# A nanobody against a U2A'-family domain, change by change

The surface this nanobody covers is a row of strands flanked by loops. Acidic side chains lie among hydrophobic ones on the strands, while the loops offer nonpolar patches edged with arginine and lysine. The target is a eumetazoan U2A'/phosphoprotein 32 family A C-terminal domain-containing protein, or possibly one domain of it.

Target sequence: MVKLSAELIEQAAQYTNPVRDRELDLRGYKIPVLENLGATLDQFDTIDFSDNEVRKLDGFPLLKRLKTLLMNNNRICRIGENLEQSLPSLTELILTSNNIQELGDLDPLASVKTLTLLSLLRNPVTNKKHYRLYVINKIPQIRVLDFQKLYTLTTHSKRVRALAFSRHHS

Starting nanobody: QVQLVESGGGLVQAGGSLRLSCAASGSISNFPAKGWYRQAPGKQRDFLAVINILGETKYADSVKGRFTISRDNAKNTAYLQMNSLKVEDTAVYYCAASYSLSLRVAYWGQGTQVTVSS

Here is the predicted structure of the unmutated complex.
Amino acid sequence: MVKLSAELIEQAAQYTNPVRDRELDLRGYKIPVLENLGATLDQFDTIDFSDNEVRKLDGFPLLKRLKTLLMNNNRICRIGENLEQSLPSLTELILTSNNIQELGDLDPLASVKTLTLLSLLRNPVTNKKHYRLYVINKIPQIRVLDFQKLYTLTTHSKRVRALAFSRHHS
Amino acid sequence: QVQLVESGGGLVQAGGSLRLSCAASGSISNFPAKGWYRQAPGKQRDFLAVINILGETKYADSVKGRFTISRDNAKNTAYLQMNSLKVEDTAVYYCAASYSLSLRVAYWGQGTQVTVSS
Repeated sequence: MVKLSAELIEQAAQYTNPVRDRELDLRGYKIPVLENLGATLDQFDTIDFSDNEVRKLDGFPLLKRLKTLLMNNNRICRIGENLEQSLPSLTELILTSNNIQELGDLDPLASVKTLTLLSLLRNPVTNKKHYRLYVINKIPQIRVLDFQKLYTLTTHSKRVRALAFSRHHS
Repeated sequence: QVQLVESGGGLVQAGGSLRLSCAASGSISNFPAKGWYRQAPGKQRDFLAVINILGETKYADSVKGRFTISRDNAKNTAYLQMNSLKVEDTAVYYCAASYSLSLRVAYWGQGTQVTVSS
């Protein structure tokens, strides 16, 4: 296990992409707990935590600039209650291949009003009865779920939106 | 695994047009963003354009107005329409897949040569 220390954050690869977004690469360090992220100095639009051992999506200081979190291949089973207070600009959250099990475990994301793109692919929760309908109704700000576009309809058409959207995996 | 296969490259005269295609297979067909990059001999790989599953796009300033990226989600294919080609557009063109418009590339194609002659 590797602690997410200020030293690790300072040593990790970082870059400015061609559209001037700042990205921090924290992939593959076997990090078990998110902590010390004040050491980023709120200078990143994207942080990639993929391929670590994080169990909770929590432990963020105020990061006003952060728009995208990549959390692929972690062990996340819990999402922090006040995530919107720490990450007021969070727009894209990729939780592919994690351990979120119950529909209610998603409830904290309802408060993240800026969230437009969410992936929960390869989490146990995707196998729950009425999974897609639950997410669409609980987190209505989302426009893309599990890399499939959601169509925006009137309020009385929420059931039609959920049923008109299907994904075939083969 | 996952594959990105580019096509549509070739020789074209200056002022002409070409359309590149990028077919995706495997798990990469589900990636939310697809993009195009190019690399001229002796130069670094340059970003050109990216498009997400909602159809939102970003372009490098050097190609705005001349190049247009599009996608066909049913075919898992992205396209780069290149108009008003110049000799300096000569390069190997790469398709890329990424998680969002953040431009962090997860997968690269093998590339297709575009040569623009005067």

All structures and binding effects here are computed estimates that experiments would have to confirm. Residues are numbered sequentially along each chain, not by an antibody scheme. Each candidate changes the nanobody, and is both built from and compared with the best design so far.

## CDR3 and the acidic strands

Is Arg104→Tyr tolerated without loss of predicted affinity? No, the model has affinity falling. In CDR3, Arg104 lies against the target's Tyr15 and Arg27 and forms salt bridges with its Asp25 and Asp48. Tyrosine has no positive charge to offer these aspartates, which may explain the loss, but the candidate cannot be placed reliably, so its contacts are unknown.

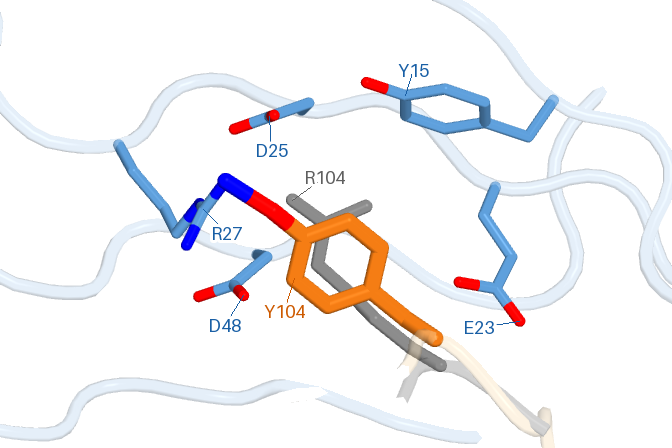
Arg104→Tyr, with the old side chain in gray, the new one in orange, and target residues Tyr15, Glu23, Asp25, Arg27 and Asp48 in blue. These views use one predicted model apiece and draw its polar contacts as dashes; only those that persist from model to model count as bonds in the text.

Can I order Ser102→Gly without expecting to lose binding? Yes, binding is predicted to improve, and the change is kept. Both residues hydrogen-bond to target Asn17 through the backbone, so that bond needs no serine side chain. Elsewhere, the nanobody's Asp61 gains a salt bridge with target Arg20. Glycine's small size and flexibility may let CDR3 settle more comfortably.

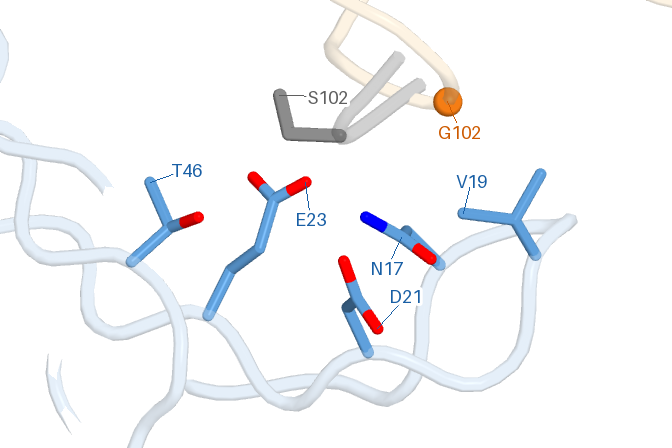
Ser102→Gly beside target Asn17, Val19 and Asp21.

## CDR1 and CDR2 around target Phe147

How would you characterise the impact of Ile53→Met on the bound state? The modelled complex is destabilised, so isoleucine stays. In CDR2, Ile53 rests on the target's Val144 and Lys149. Methionine keeps Val144 but trades Lys149 for target Phe147 and Gln148. These contacts do not readily explain the loss, though a flexible chain may cost more to hold still.

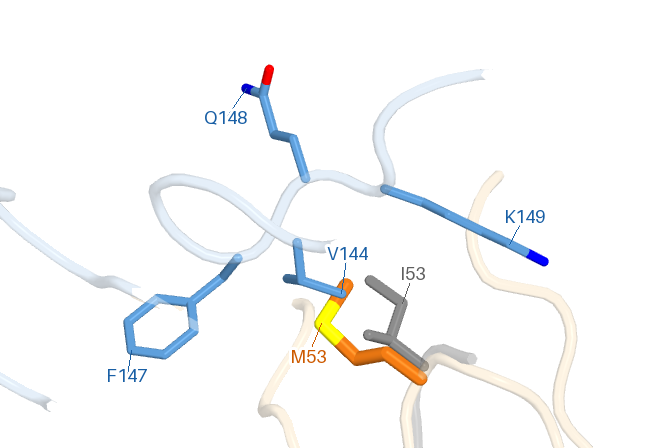
Ile53→Met with target Val144, Phe147, Gln148 and Lys149.

Would you agree that Pro32→Gln/Tyr99→Phe makes a better predicted binder than the best design so far? No, it is computed to bind far worse, and neither change is kept. Pro32 touches target Phe147; glutamine preserves that contact, reaches target Leu117 and hydrogen-bonds to target Glu92. Meanwhile, Tyr99 leans on target Ile94, whereas phenylalanine finds no lasting partner. The missing hydroxyl may matter, but this pair alone cannot assign the blame.

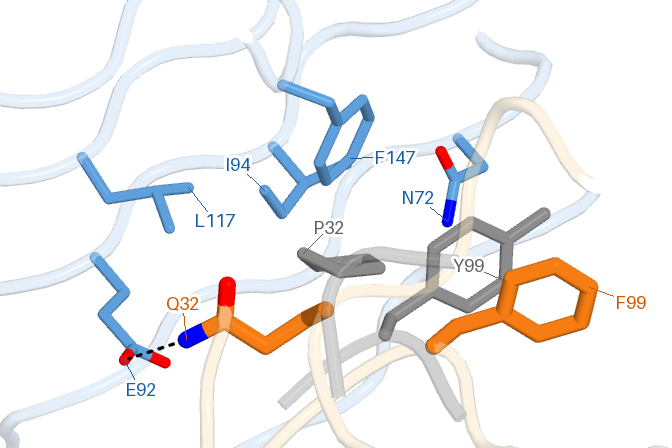
Pro32→Gln/Tyr99→Phe with target Glu92, Ile94, Leu117 and Phe147.

Is Pro32→Asn tolerated without loss of modelled affinity? Yes, and predicted affinity even improves greatly, so it is carried forward. Asparagine retains proline's contact with target Phe147, adds target Leu117 and hydrogen-bonds to target Glu92. An amide can donate to a carboxylate, which proline cannot. Glutamine makes the same contacts, suggesting that the previous candidate suffers from Tyr99→Phe, glutamine's extra length, or both.

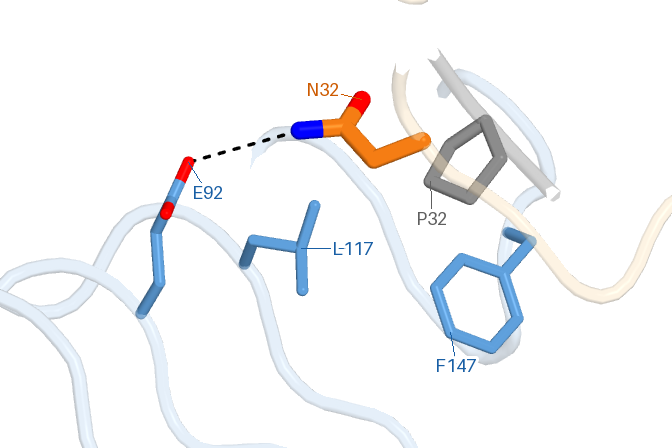
Pro32→Asn with target Glu92, Leu117 and Phe147.

Can I order Ile28→Asp/Phe31→Ile and expect to preserve binding? Yes, the prediction is for stronger binding, and both changes are kept. Ile28 has no stable partner, whereas aspartate forms a salt bridge with target Arg122. Position 31 only grazes target Phe147 before and after, and the nanobody's Asn30 gains a hydrogen bond to that residue's backbone. The charge pair looks favourable, but neither change can be credited separately.

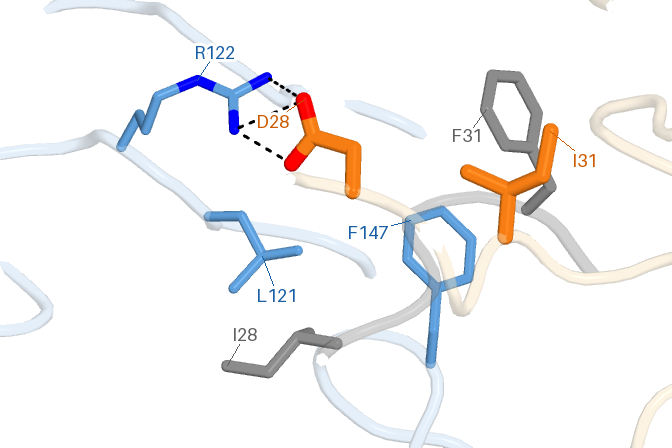
Ile28→Asp/Phe31→Ile near target Leu121, Arg122 and Phe147, with the old binder laid onto the new pose.

## CDR3 and the target's carboxylates

What does Ser100→Arg do to the bound state? It strongly destabilises the computed complex, so serine stays. Ser100 hydrogen-bonds to target Glu92. Arginine forms salt bridges with the target's Glu92 and Asp21 and hydrogen bonds with its Thr46 and Thr68. However, the nanobody's Tyr99 comes away from target Ile94 and Phe147, and its Asn30 loses the backbone bond. Accommodating the long side chain seems to cost more than the new bonds repay.

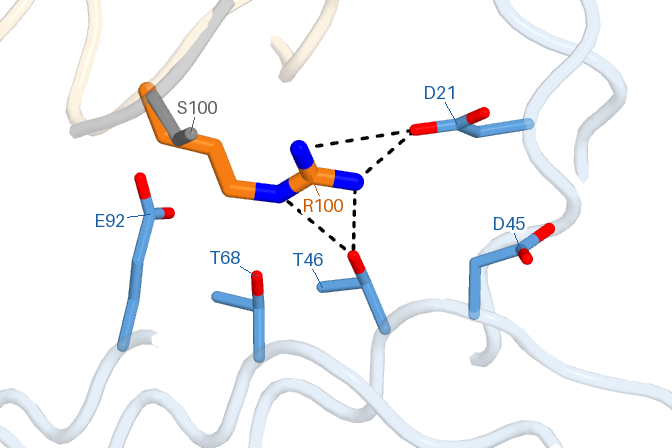
Ser100→Arg among target Asp21, Thr46, Thr68 and Glu92.

Suppose someone expects Arg104→Lys to bind better than the best design so far: agree or disagree? Disagree; it is predicted to bind far worse and is dropped. Here Arg104 lies against target Arg27 and pairs with target Asp48. Lysine pairs with target Asp25 instead, staying near Arg27's positive charge without packing against it. Charge alone appears insufficient, and arginine's broad, flat tip may be what fits.

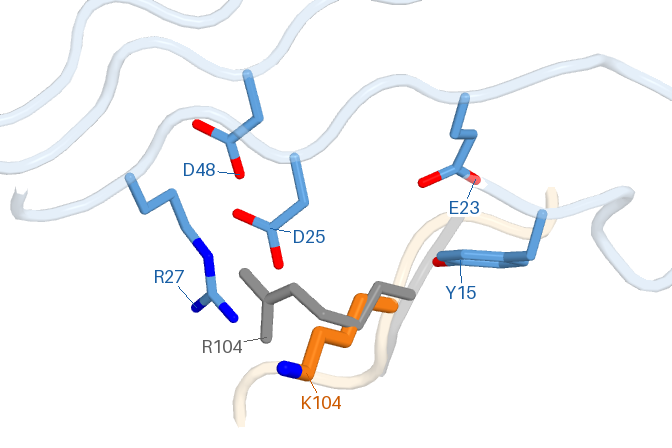
Arg104→Lys with target Asp25, Arg27 and Asp48.

Is Ser100→Arg/Gly102→Asn tolerated without loss of computed affinity? No, a large loss is predicted, and the pair is set aside. Arginine replaces serine's hydrogen bond to target Glu92 with a salt bridge. Asparagine touches target Val19 but lacks glycine's backbone bond to target Asn17. The nanobody shifts, gaining contacts through its Asp28 and Arg104, while its Asn30 and Asn32 release target Phe147. Asparagine evidently does not rescue Arg100.

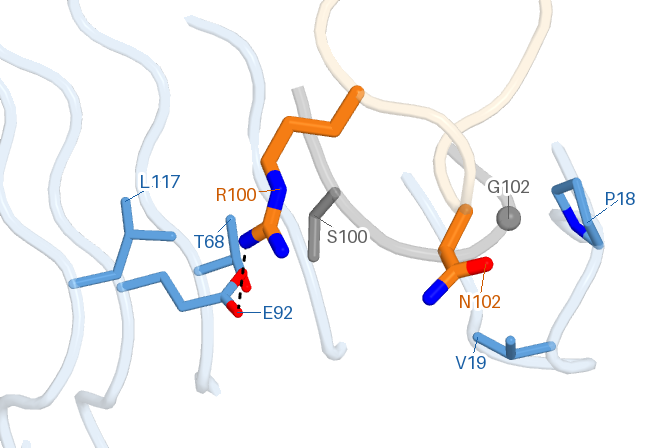
Ser100→Arg/Gly102→Asn with target Pro18, Val19, Thr68 and Glu92.

## The loops bearing target Val144 and Val19

Can I order Leu54→Val without worrying about predicted binding? No, it is expected to drop sharply, so leucine remains. Leu54 spans the target's Arg143, Val144 and Lys149, while valine reaches only Arg143. The nanobody's Ile53 also loses target Lys149, and its Arg104 stops packing against target Arg27. Leucine's length probably lets it cover both Val144 and the nonpolar stems of the neighbouring basic residues.

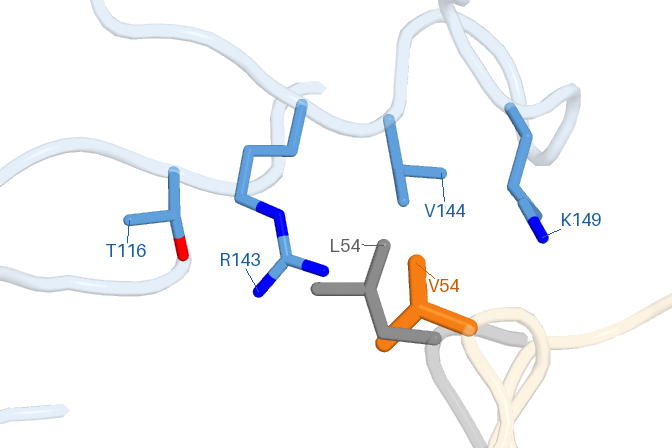
Leu54→Val with target Arg143, Val144 and Lys149.

How does Gly102→Thr affect the bound state? The model shows it greatly destabilised, and glycine is retained. Threonine keeps the backbone bond to target Asn17 and adds contact with target Val19 and Asp21. The nanobody's Arg104 gains a salt bridge to target Glu23, but its Asn30 and Ile53 lose target Phe147 and Lys149, respectively. A branched side chain here may disturb the fit of the other loops.

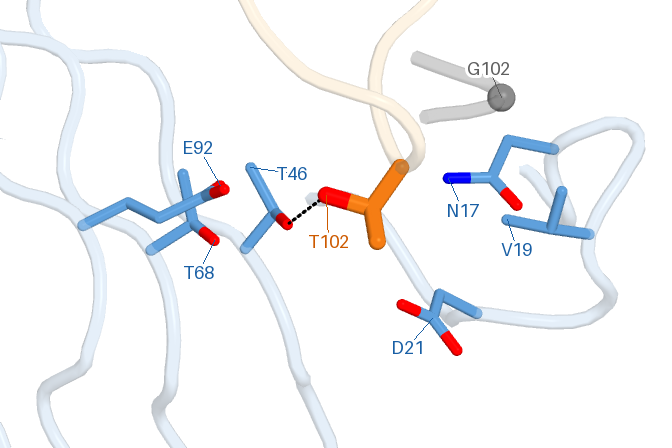
Gly102→Thr beside target Asn17, Val19 and Asp21.

Would you agree that Lys58→Arg beats the best design so far in predicted binding? No, the two are computed to be about equal, and lysine stays. Either side chain rests against target Val19. That contact presumably uses the hydrocarbon stem both possess, leaving little for a different charged tip to add.

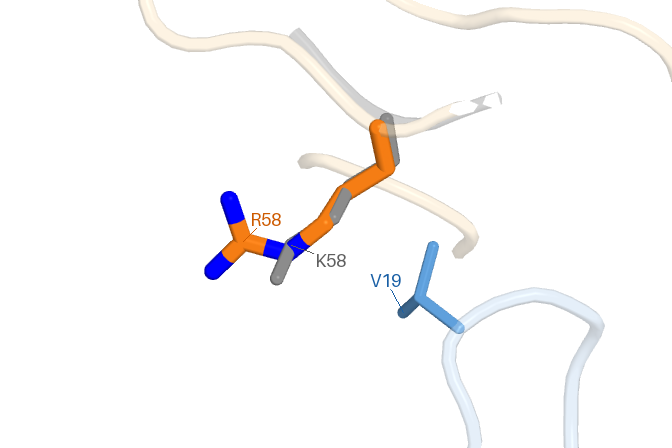
Lys58→Arg next to target Val19.

Is Gly102→Leu tolerated with predicted affinity intact? No, modelled affinity falls steeply, and the change is discarded. The backbone bond to target Asn17 survives, and leucine adds contact with target Val19. Yet the nanobody's Tyr99 leaves target Ile94 and Phe147, and its Asn30 loses its hydrogen bond. As with threonine, local bulk seems to be paid for elsewhere.

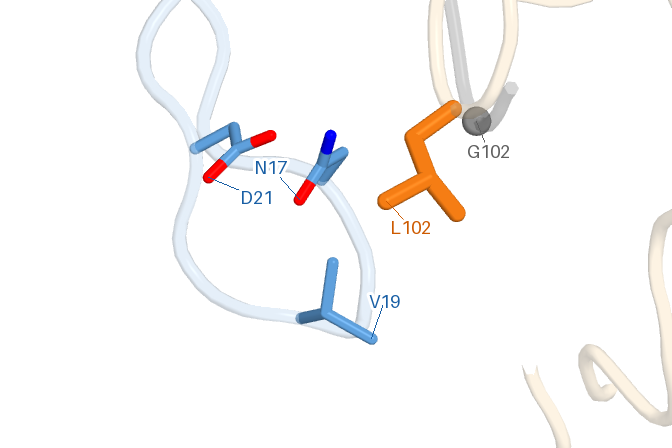
Gly102→Leu beside target Asn17, Val19 and Asp21.

Can I order Asn30→Asp/Leu54→Gly without expecting weaker binding? No, predicted binding drops heavily, and neither change is kept. The candidate has no trustworthy modelled placement, so only the old contacts can guide us. Aspartate lacks the amide donor that Asn30 can offer the backbone of target Phe147, and glycine cannot cover target Arg143, Val144 and Lys149 as leucine does. Either change could contribute.

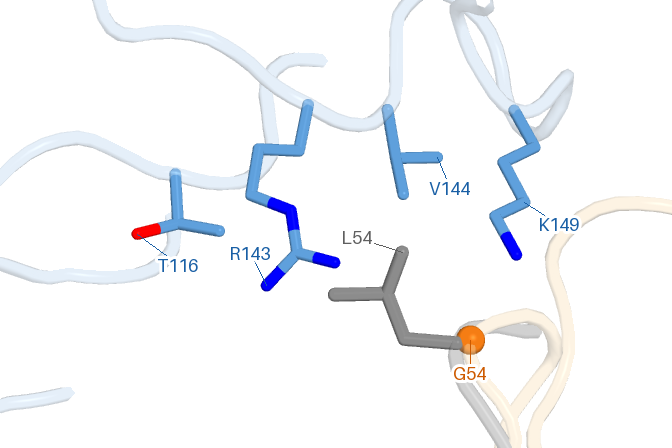
Leu54→Gly near target Arg143, Val144 and Lys149, with the candidate laid onto the earlier design's pose.

How would you describe the effect of Ile53→Ser/Ser100→Ala on the bound state? The complex is predicted to be much less stable, so the pair is dropped. At position 53, serine keeps target Val144 but gives up target Phe147 and Lys149. At position 100, alanine loses the hydrogen bond to target Glu92 and merely brushes it and target Thr68. Lost packing and lost polar bonding may both matter, and new bonds from the nanobody's Arg104 to target Tyr15 and Asp25 apparently do not compensate.

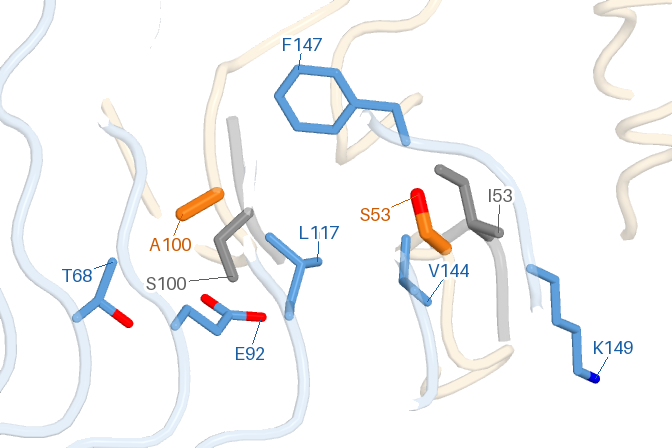
Ile53→Ser/Ser100→Ala with target Thr68, Glu92, Val144, Phe147 and Lys149.

## Beside target Arg122 and Val19

Would you back a prediction that Asp28→Ala binds better than the best design so far? No, computed binding is about equal, so aspartate stays. Alanine gives up the salt bridge to target Arg122 and finds no regular partner, while the nanobody's Asn30 swaps its bond to target Phe147 for contact with target Leu121. Neither polar interaction looks essential. The earlier gain from Ile28→Asp/Phe31→Ile may owe more to removing Ile28 or changing position 31.

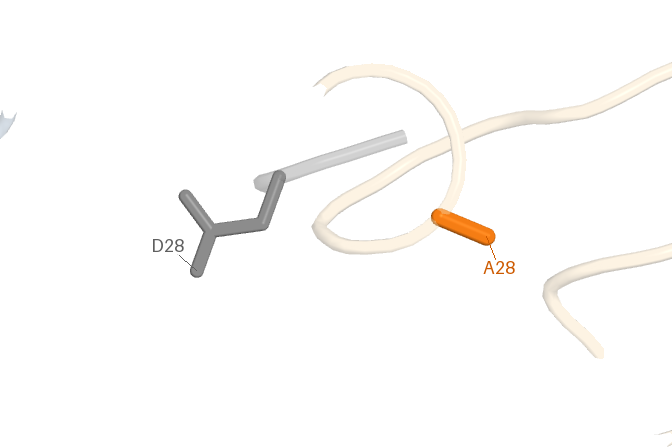
Asp28→Ala, with the old binder laid onto the new pose and no target residue near enough to draw.

Is Val50→Phe tolerated without loss of predicted affinity? No, affinity is computed to fall, and valine is kept. Val50 only skims target Val19, and phenylalanine makes no persistent contact with the target. The contacts explain little here, though the larger ring might crowd the nanobody's own residues.

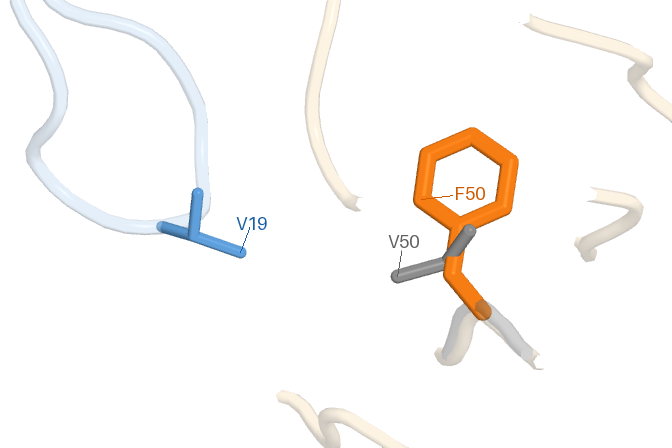
Val50→Phe with target Val19.

## What this surface asks of a binder

The best design overall carries Ile28→Asp/Phe31→Ile/Pro32→Asn/Ser102→Gly. It is predicted to bind far better than the starting nanobody, and its interface is modelled with confidence.

Final nanobody: QVQLVESGGGLVQAGGSLRLSCAASGSDSNINAKGWYRQAPGKQRDFLAVINILGETKYADSVKGRFTISRDNAKNTAYLQMNSLKVEDTAVYYCAASYSLGLRVAYWGQGTQVTVSS

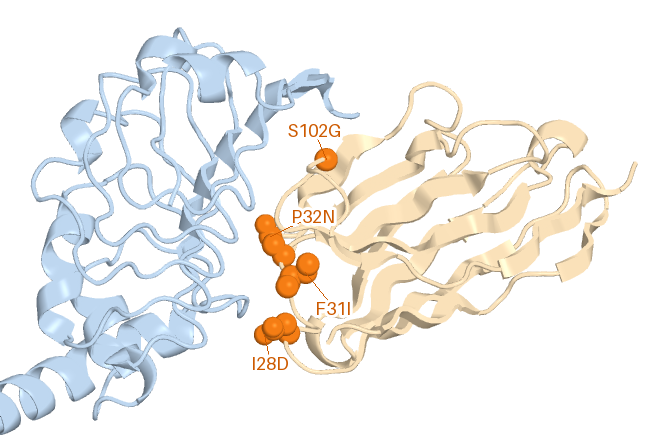
The whole final complex, with the target in pale blue, the nanobody in pale orange and side chains that differ from the start as orange spheres.

Around target Glu92, the predictions favor compact hydrogen-bond donors: the nanobody's Asn32, which gives a large gain by itself, and its Ser100. Elsewhere in CDR3 they favor Gly102 against target Asn17, Arg104 reaching target Asp48, and a Tyr99 that stays seated on target Leu70, Ile94 and Phe147. In CDR2, the branched hydrophobic Ile53 and Leu54 together cover the target's Arg143, Val144, Phe147 and Lys149.

There is some freedom at nanobody position 28, where aspartate and alanine fare alike, and at 58, where lysine and arginine do. The predictions argue against added bulk at 50, 100 or 102, methionine at 53, a shorter side chain at 54, and lysine or tyrosine at 104. They favor side chains that fit their own site while leaving the packing of the other loops intact.